The surface covered by the binder, a nanobody, lay on an AraC effector-binding domain-containing protein from Anaerolineae. It took in a helical face, a proline-containing loop and the strands between them, and it mixed aromatic side chains with acidic and other polar ones.

The target sequence was: MSGTLIKDVQIEKLAPMRVASLAITSESPEHEATEKLIAWARPLGQLDRPFRFFGYDNCQPHPNHKYTTWVTVEPWVRASGDVEIIDFSGGLYATIDCFNVEEISPGWGHLVEWLKASDYQFGEQPSLEEHLNVLGETPRFKLYLSIKP

The starting nanobody sequence was: QVQLVESGGGSVQAGGSLRLSCAASGSVSSILVMGWFRQAPGKEREGVAALSVLRGTTYYADSVKGRFTVSLDNAKNTVYLQMNSLKPEDTALYYCAARLRGGSYYSPLEESYYWGQGTQVTVSA

This is the structural model for those sequences.
């Protein structure tokens, strides 16, 4: 096989998570949502401990396209400004690792083709991009396609 | 990675109808949105109508609501724009466009679209 293939699809259950959530509609909503949520979380000490960072596309065309980011937060953290607190219930996901931004779109395509060949159906939870090195210079991602039996 | 091929443009008198088609090929499974933009001479390109592939929701510019209908044939990966009650103001170069999931993460939104070459629609009074 030539070139690097995206790793095999895995089936994972995400546990419930308490997240701070920020949604942005703009010309660069992914970057802006990430930058603003990080800036919001930093003075609250939420980035000085283990955390997870996610984002998702609302799957709508421009001008209604919106990107939402989540950061996991401690129980005492409260909503402020445009940031909401959400108790995400978790769910069942098909996942694939992406080692750079160029793999994200092909990765979503592979997950969709995997689902079509499986006995699973699209789930009703947001399908997520986990940003595994959001504070670093070498971006890594994990894709979570919401599925149900 | 995605190629878009448009067809169906042409000339028509005001009040007439045209149907545009756009067939997508290549890495089509990651497409989130397909739709149509237009650009008239001396004007900025504007969104006309679009469809969320996964959710089935649609968007229409106010100027075309009730007259234009966007639809999708999933089996053919083809989006259509049915244009009824055409007006001279609808004269423009119409572009098919597609947005892939994850394609806009580090790029401005407008640069994250794949574009067809355009098909001319001309509506005479």
């Amino acid at each position: 096989m030539s070139g690097t293939l995206i790793k095999d699809v895995q089936i994972e259950k995400l546990a419930p998570m308490r997240v701070a959530s920020l949604a942005i509609t703009s010309e660069s909503p992914e970057h802006e949502a990430t930058e603003k949520l990080i800036a919001w979380a930093r003075p609250l000490g939420q980035l000085d401990r283990p955390f997870r960072f996610f984002g998702y596309d609302n799957c709508q065309p421009h001008p209604n396209h919106k990107y939402t980011t989540w950061v996991t937060v401690e129980p005492w953290v409260r909503a402020s400004g445009d940031v909401e607190i959400i108790d995400f219930s978790g769910g069942l996901y098909a996942t694939i690792d992406c080692f750079n931004v160029e793999e994200i779109s092909p990765g979503w395509g592979h997950l969709v083709e995997w689902l079509k060949a499986s006995d699973y159906q699209f789930g009703e939870q947001p399908s997520l991009e986990e940003h595994l090195n959001v504070l670093g210079e070498t971006p890594r991602f994990k894709l979570y396609l919401s599925i149900k039996p | 990675q995605v190629q878009l091929v448009e067809s169906g443009g042409g000339s028509v008198q005001a009040g007439g109808s045209l149907r545009l088609s756009c067939a997508a090929s290549g890495s089509v499974s990651s497409i989130l949105v397909m739709g149509w933009f237009r650009q008239a001479p001396g004007k900025e390109r504007e969104g006309v109508a679009a469809l969320s592939v996964l959710r089935g929701t649609t968007y229409y510019a106010d100027s075309v609501k009730g007259r234009f209908t966007v639809s999708l044939d999933n089996a053919k990966n083809t989006v259509y724009l049915q244009m009824n009650s055409l007006k001279p103001e609808d004269t423009a170069l119409y572009y098919c466009a597609a947005r892939l999931r994850g394609g806009s993460y580090y790029s401005p939104l407008e640069e994250s679209y794949y574009w067809g070459q355009g098909t001319q629609v001309t509506v005479s009074a």

Residues were numbered sequentially along each chain, without an antibody numbering scheme. All structures, and every judgment of whether an edit strengthened, weakened or preserved binding, came from computation rather than measurement. Each step was made on the best design so far, initially the starting nanobody, and compared with it.

The first step was G103A, in CDR3, where the backbone of the binder's Gly103 formed a hydrogen bond with the target's helical Ser105. The variant behaved in the prediction as a compromised binder and was set aside. Ala103 had lost the hydrogen bond and only grazed Ser105, suggesting that the added methyl group disturbed the loop's close approach to the helix.

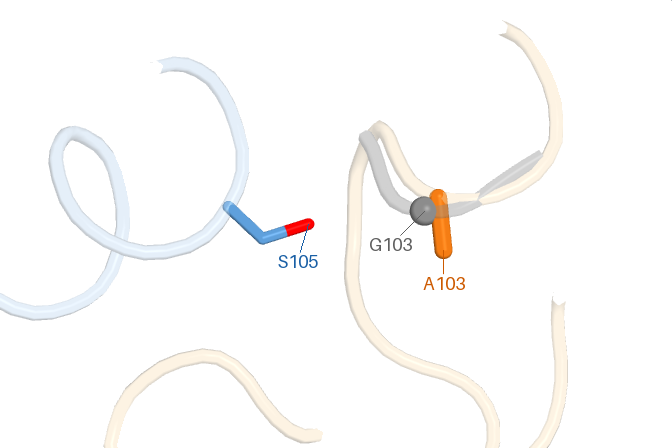
The G103A edit beside target Ser105, with the old side chain in gray, the new one in orange and target residues in blue. Only one of the repeated predictions is pictured each time, with dashes for its possible hydrogen bonds; the description keeps to bonds found in a majority of the models.

The next step combined R99K+G103A+S104V. Besides the Gly103 contact, this involved the binder's Arg99, which formed a salt bridge with target Asp57 and hydrogen bonds with His65 and the Gln60 backbone, and its Ser104, which hydrogen-bonded to target Glu30. The variant was predicted to bind far less avidly than the best design so far. It could not be placed reliably on the target. Lysine keeps the charge but lacks arginine's broad hydrogen-bonding group, and valine has no hydroxyl, although no single edit could be blamed.

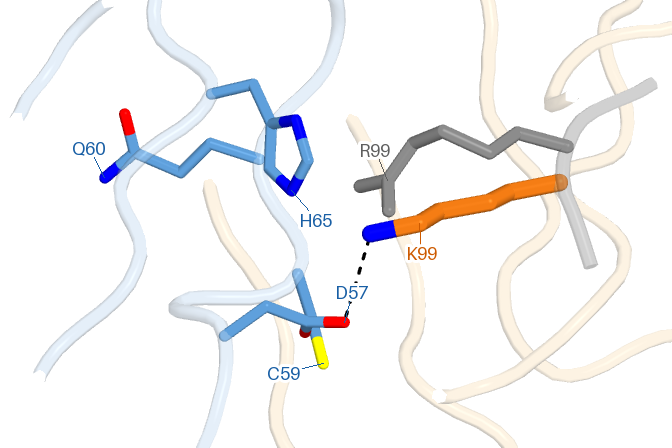
The R99K edit with target Asp57, Cys59, Gln60 and His65.

Y105W enlarged the binder's Tyr105, which rested against target Glu30, His131 and Phe141 and hydrogen-bonded to His131. The computed verdict was inconsequential, and the edit was not kept. Trp105 extended the packing to target His31, Tyr67 and Ile104, and hydrogen-bonded to Glu129 and, through its backbone, to His31. The pocket thus appeared to accept a larger ring, but losing the hydrogen bonds to His131 and from binder Ser104 to Glu30 may have offset the gain.

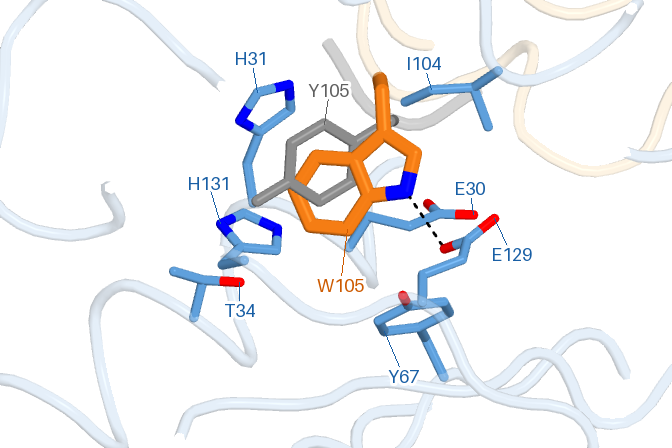
The Y105W edit with target Glu30, His31, Tyr67, Ile104, Glu129 and His131.

T57V+R99W+L100T altered Arg99 together with the binder's Thr57, a CDR2 residue hydrogen-bonded to target Gln60, and Leu100, which lay against target Ser105. With these edits, the binder ended up binding far worse in the prediction. No credible complex emerged. Removing the charge opposite Asp57 was a plausible cause, but it could not be separated from the loss of the Thr57 hydroxyl or the shortening of residue 100.

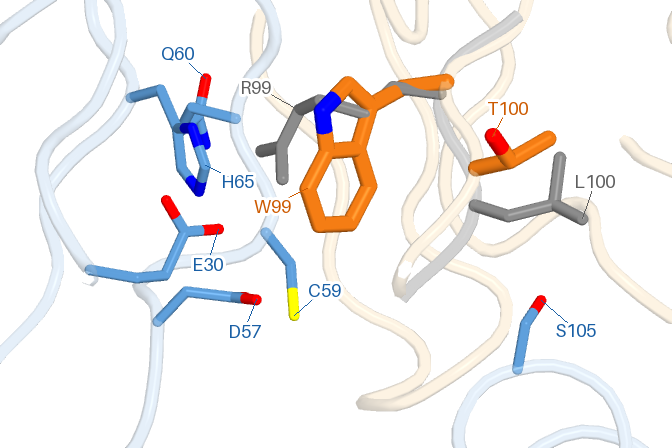
The R99W and L100T edits with target Glu30, Asp57, Cys59, Gln60, His65 and Ser105.

Y59N replaced the CDR2 tyrosine that lay against target Pro61 and Pro63. The variant was modelled as a severely compromised binder. Its position on the target was uncertain, so no new contacts could be assigned. Aromatic rings pack well against proline, and the short, polar asparagine probably could not cover this loop in the same way.

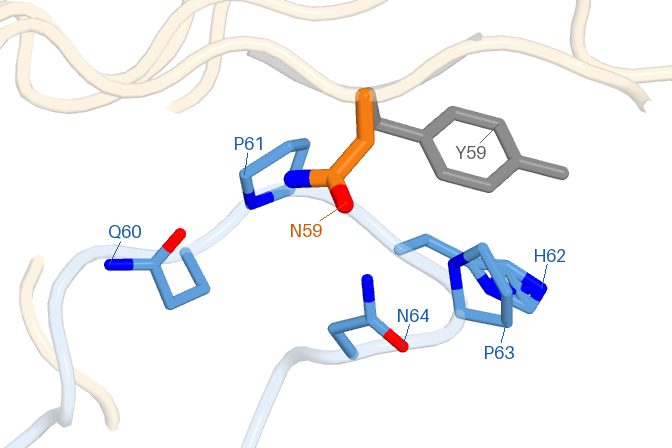
The Y59N variant laid onto the earlier design's pose, with the target loop from Gln60 to Asn64.

R99Y changed only the binder arginine that linked target Asp57, Gln60 and His65. The variant was expected to bind much less avidly than the best design so far. Tyr99 hydrogen-bonded to Asp57 and touched Cys59, but the rest of the network disappeared and the nanobody shifted. Binder Leu32 and Leu54 met target Trp108, while Ser29 left Gly109 and Glu113. Together with the lysine and tryptophan variants, this suggested that arginine's combination of charge, reach and hydrogen bonding anchored the pose.

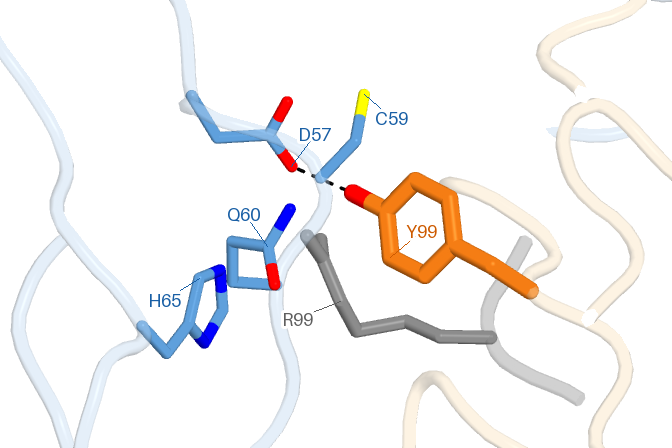
The R99Y edit with target Asp57, Cys59, Gln60 and His65.

S30H was made in CDR1, where the binder's Ser30 sat against Ser105 and Trp108 of the target helix. The computed verdict was strongly detrimental. The variant had no dependable binding pose, perhaps because an imidazole ring was too bulky for a position so close to the helix.

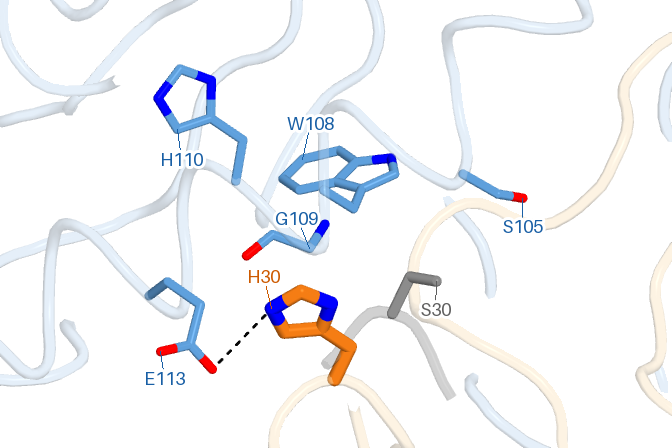
The S30H edit with target Ser105, Trp108, Gly109, His110 and Glu113.

R101L replaced a CDR3 arginine that lay against target Trp108 and hydrogen-bonded through its backbone to Ser105. The binder ended up with much poorer predicted binding, and its placement became unreliable. Leucine could in principle keep the backbone bond, so the likelier deficit was in the side chain, which was shorter and offered no flat group to set against Trp108.

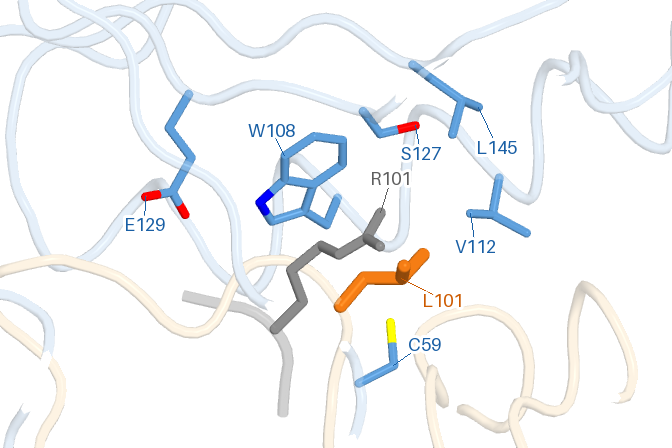
The R101L edit with target Cys59, Trp108, Val112, Ser127, Glu129 and Leu145.

Y105L returned to the binder tyrosine lodged among target Glu30, His131 and Phe141. In the model, this variant behaved as a badly compromised binder. No trustworthy complex was obtained. Since tyrosine and tryptophan were both accommodated, the pocket seemed to need a large aromatic side chain capable of hydrogen bonding, and hydrophobicity alone appeared insufficient.

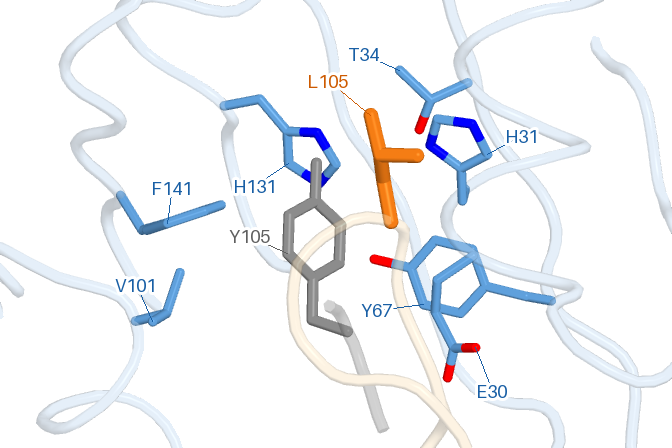
The Y105L variant laid onto the earlier design's pose, with target Glu30, His31, Tyr67, His131 and Phe141.

R101W revisited the binder arginine that touched target Trp108 and Ser105. The variant was predicted to bind more avidly than the starting nanobody and became the best design so far. Trp101 retained both contacts and also reached target Ser127. Elsewhere, binder Leu54 and Arg55 settled against target Phe122 and Ser30 hydrogen-bonded to the Ser105 backbone, while the hydrogen bonds of binder Ser52, Thr57 and Gly103 were lost. Arginine and tryptophan, unlike leucine, both carry an extended, flat group, so shape probably mattered more than charge here, with the indole filling the site more fully.

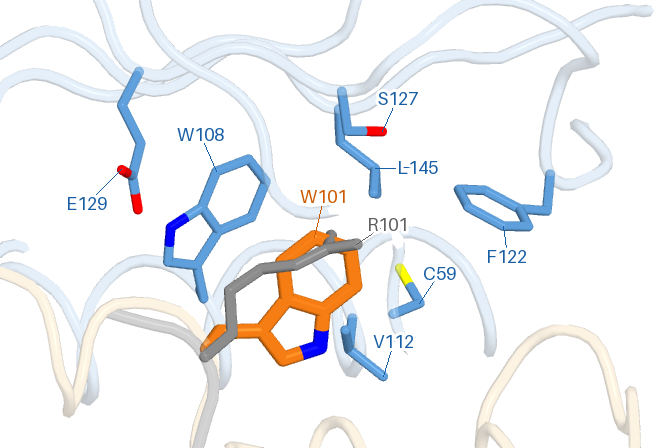
The R101W edit with target Cys59, Trp108, Val112, Phe122, Ser127, Glu129 and Leu145.

On this background, S52Q lengthened a CDR2 serine that now made only marginal contact with target Cys59. The computed verdict was beneficial, and R101W+S52Q was carried forward. Gln52 packed against Cys59 and binder Leu54 gained contact with target Leu115, although a backbone hydrogen bond from binder Tyr105 to target His31, present in the preceding design, was lost. The longer side chain probably closed a gap left when the interface adjusted to Trp101.

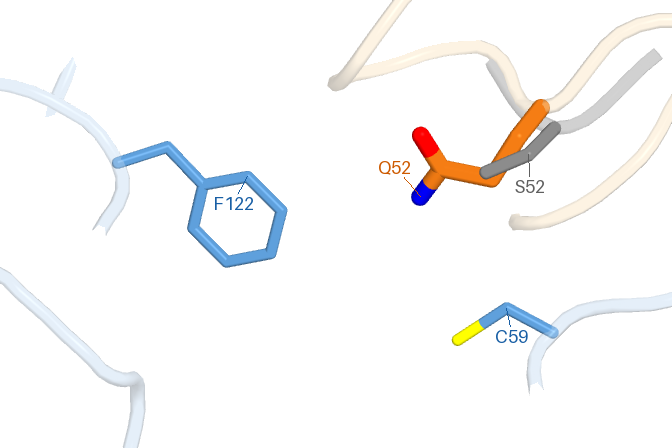
The S52Q edit with target Cys59 and Phe122.

G103A was then repeated, with the binder's Gly103 now only brushing target Ser105. The binder ended up binding about as well as before in the prediction, and the edit was not retained. Ala103 likewise brushed Ser105, and binder Val33 lost its contact with target Pro61. The contrast with the first step suggested that alanine was costly when it displaced a backbone hydrogen bond, and here there was none to displace.

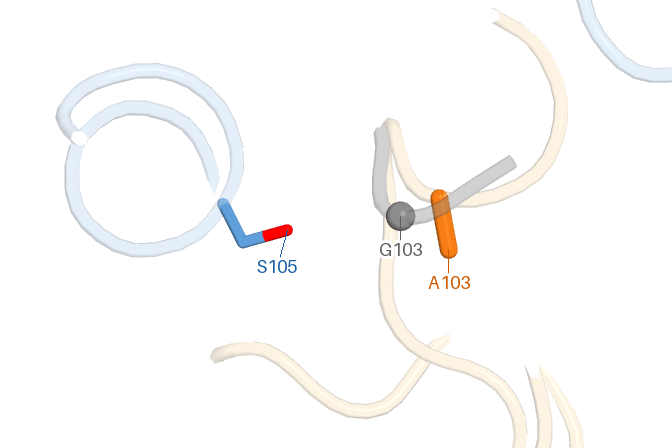
The G103A edit with target Ser105.

G102P altered the adjacent binder glycine, which lay near target Ile104, Ser105, Trp108 and Glu129 while scarcely touching them. The variant was modelled as a heavily compromised binder. Pro102 contacted target Asp57, but binder Leu32 lost its hold on that residue, and binder Ser104 and Tyr105 lost their hydrogen bond and packing, respectively, with Glu30. Proline's constrained backbone probably reshaped CDR3 and pulled these neighbors out of position.

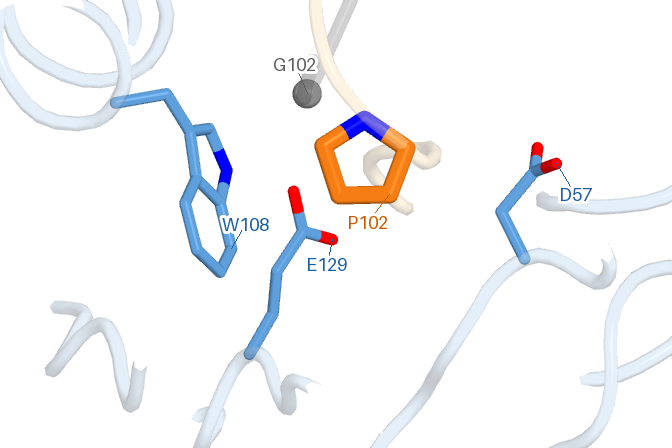
The G102P edit with target Asp57, Trp108 and Glu129, the old binder being laid onto the new pose.

S104P+Y105W+Y106L changed consecutive CDR3 residues. Binder Ser104 had hydrogen-bonded to target Glu30, Tyr105 had rested against Glu30, Tyr67, His131 and Phe141, and Tyr106 had touched Val101. The variant was expected to bind more avidly than the best design so far, and it took that place. Pro104 packed against Glu30, while Trp105 added contacts with His31 and Ile104 and hydrogen-bonded to His31 and Glu129. Leu106 touched both Val101 and Glu102, and the binder's framework Phe37 met target His62. Fuller packing around the pocket may have been responsible, but Y105W alone had been neutral in the starting design, and no one edit could be credited.

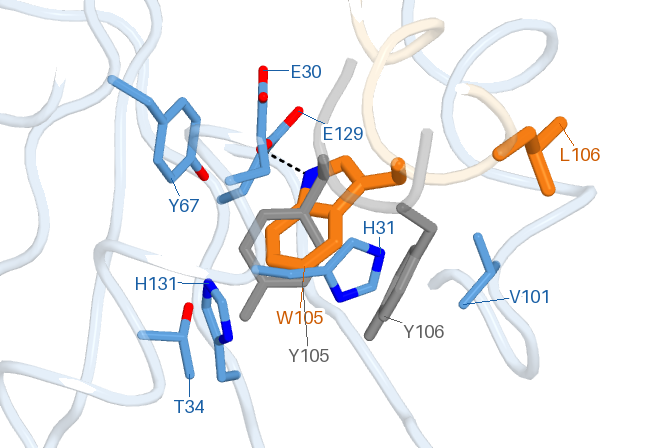
The Y105W and Y106L edits with target Glu30, His31, Tyr67, Val101, Glu129 and His131.

G102I placed a branched side chain at the binder glycine that still lay just clear of target Ile104, Ser105, Trp108 and Glu129. The computed verdict was markedly detrimental. Ile102 made only glancing contacts, and although binder Ser30 gained a hydrogen bond to Ser105, Trp105 lost its packing against target Glu30, His31 and Ile104. As with proline, the damage appeared in neighboring residues, implying that glycine's small size or backbone freedom allowed the aromatic residue at 105 to seat properly.

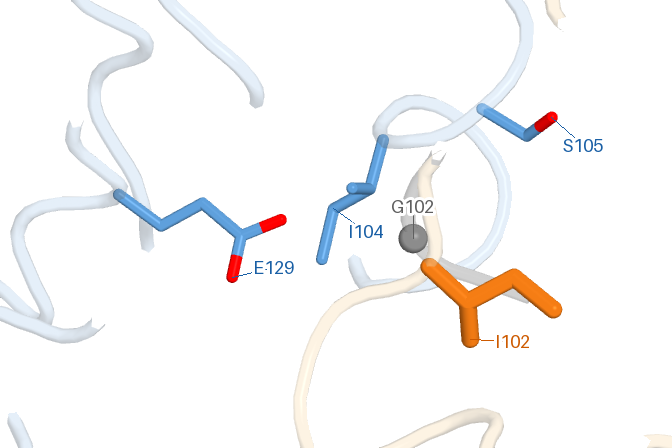
The G102I edit with target Ile104, Ser105 and Glu129.

P104S restored serine in place of the binder proline that lay against target Glu30. The binder ended up with about the same predicted binding, so proline was kept. Ser104 recovered its hydrogen bond to Glu30, binder Trp105 touched target Val101, and the backbone of binder Glu110 hydrogen-bonded to target Glu27, while the Phe37 contact with His62 was lost. Proline therefore seemed dispensable, which pointed to Y105W, Y106L or their combination as the source of the earlier gain.

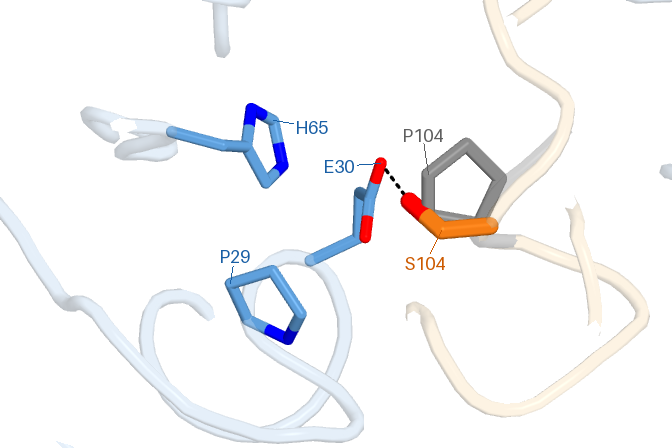
The P104S edit with target Pro29, Glu30 and His65.

The best design overall was S52Q+R101W+S104P+Y105W+Y106L, which had a confidently modelled interface and was predicted to bind far better than the starting nanobody.

Its sequence was: QVQLVESGGGSVQAGGSLRLSCAASGSVSSILVMGWFRQAPGKEREGVAALQVLRGTTYYADSVKGRFTVSLDNAKNTVYLQMNSLKPEDTALYYCAARLWGGPWLSPLEESYYWGQGTQVTVSA

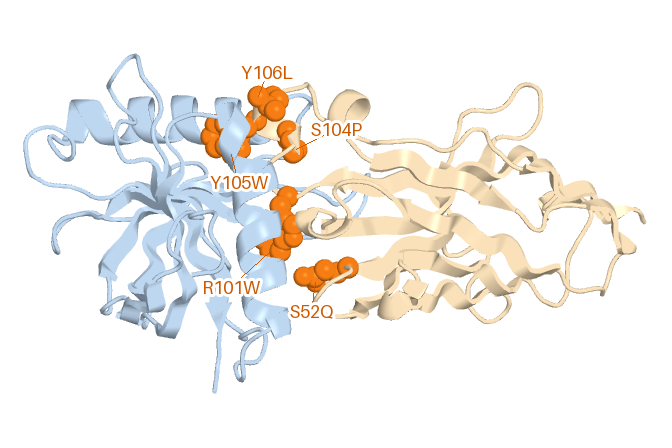
The whole final complex, with the target in pale blue, the binder in pale orange and the side chains that differ from the start as orange spheres.

Taken together, the predictions favored a binder with arginine at 99, linking target Asp57, Gln60 and His65, and large, flat side chains on either side of a glycine at 102. Tryptophan was preferred at 101, against target Trp108. Position 105 called for an aromatic residue in the pocket around target His131 and Phe141, and did best as tryptophan paired with Leu106. On the target's Cys59 to Pro61 loop, the predictions favored the binder's Tyr59 and, once Trp101 was present, Gln52, with Leu54 and Arg55 covering target Phe122 nearby. Binder position 104 accepted serine or proline, whereas glycine remained the safer choice at 103. The changes to avoid, on this computed evidence, were replacing Arg99 or Gly102, putting leucine at 101 or 105, exchanging Tyr59 for a small polar residue, and crowding the target helix with a bulky side chain at 30.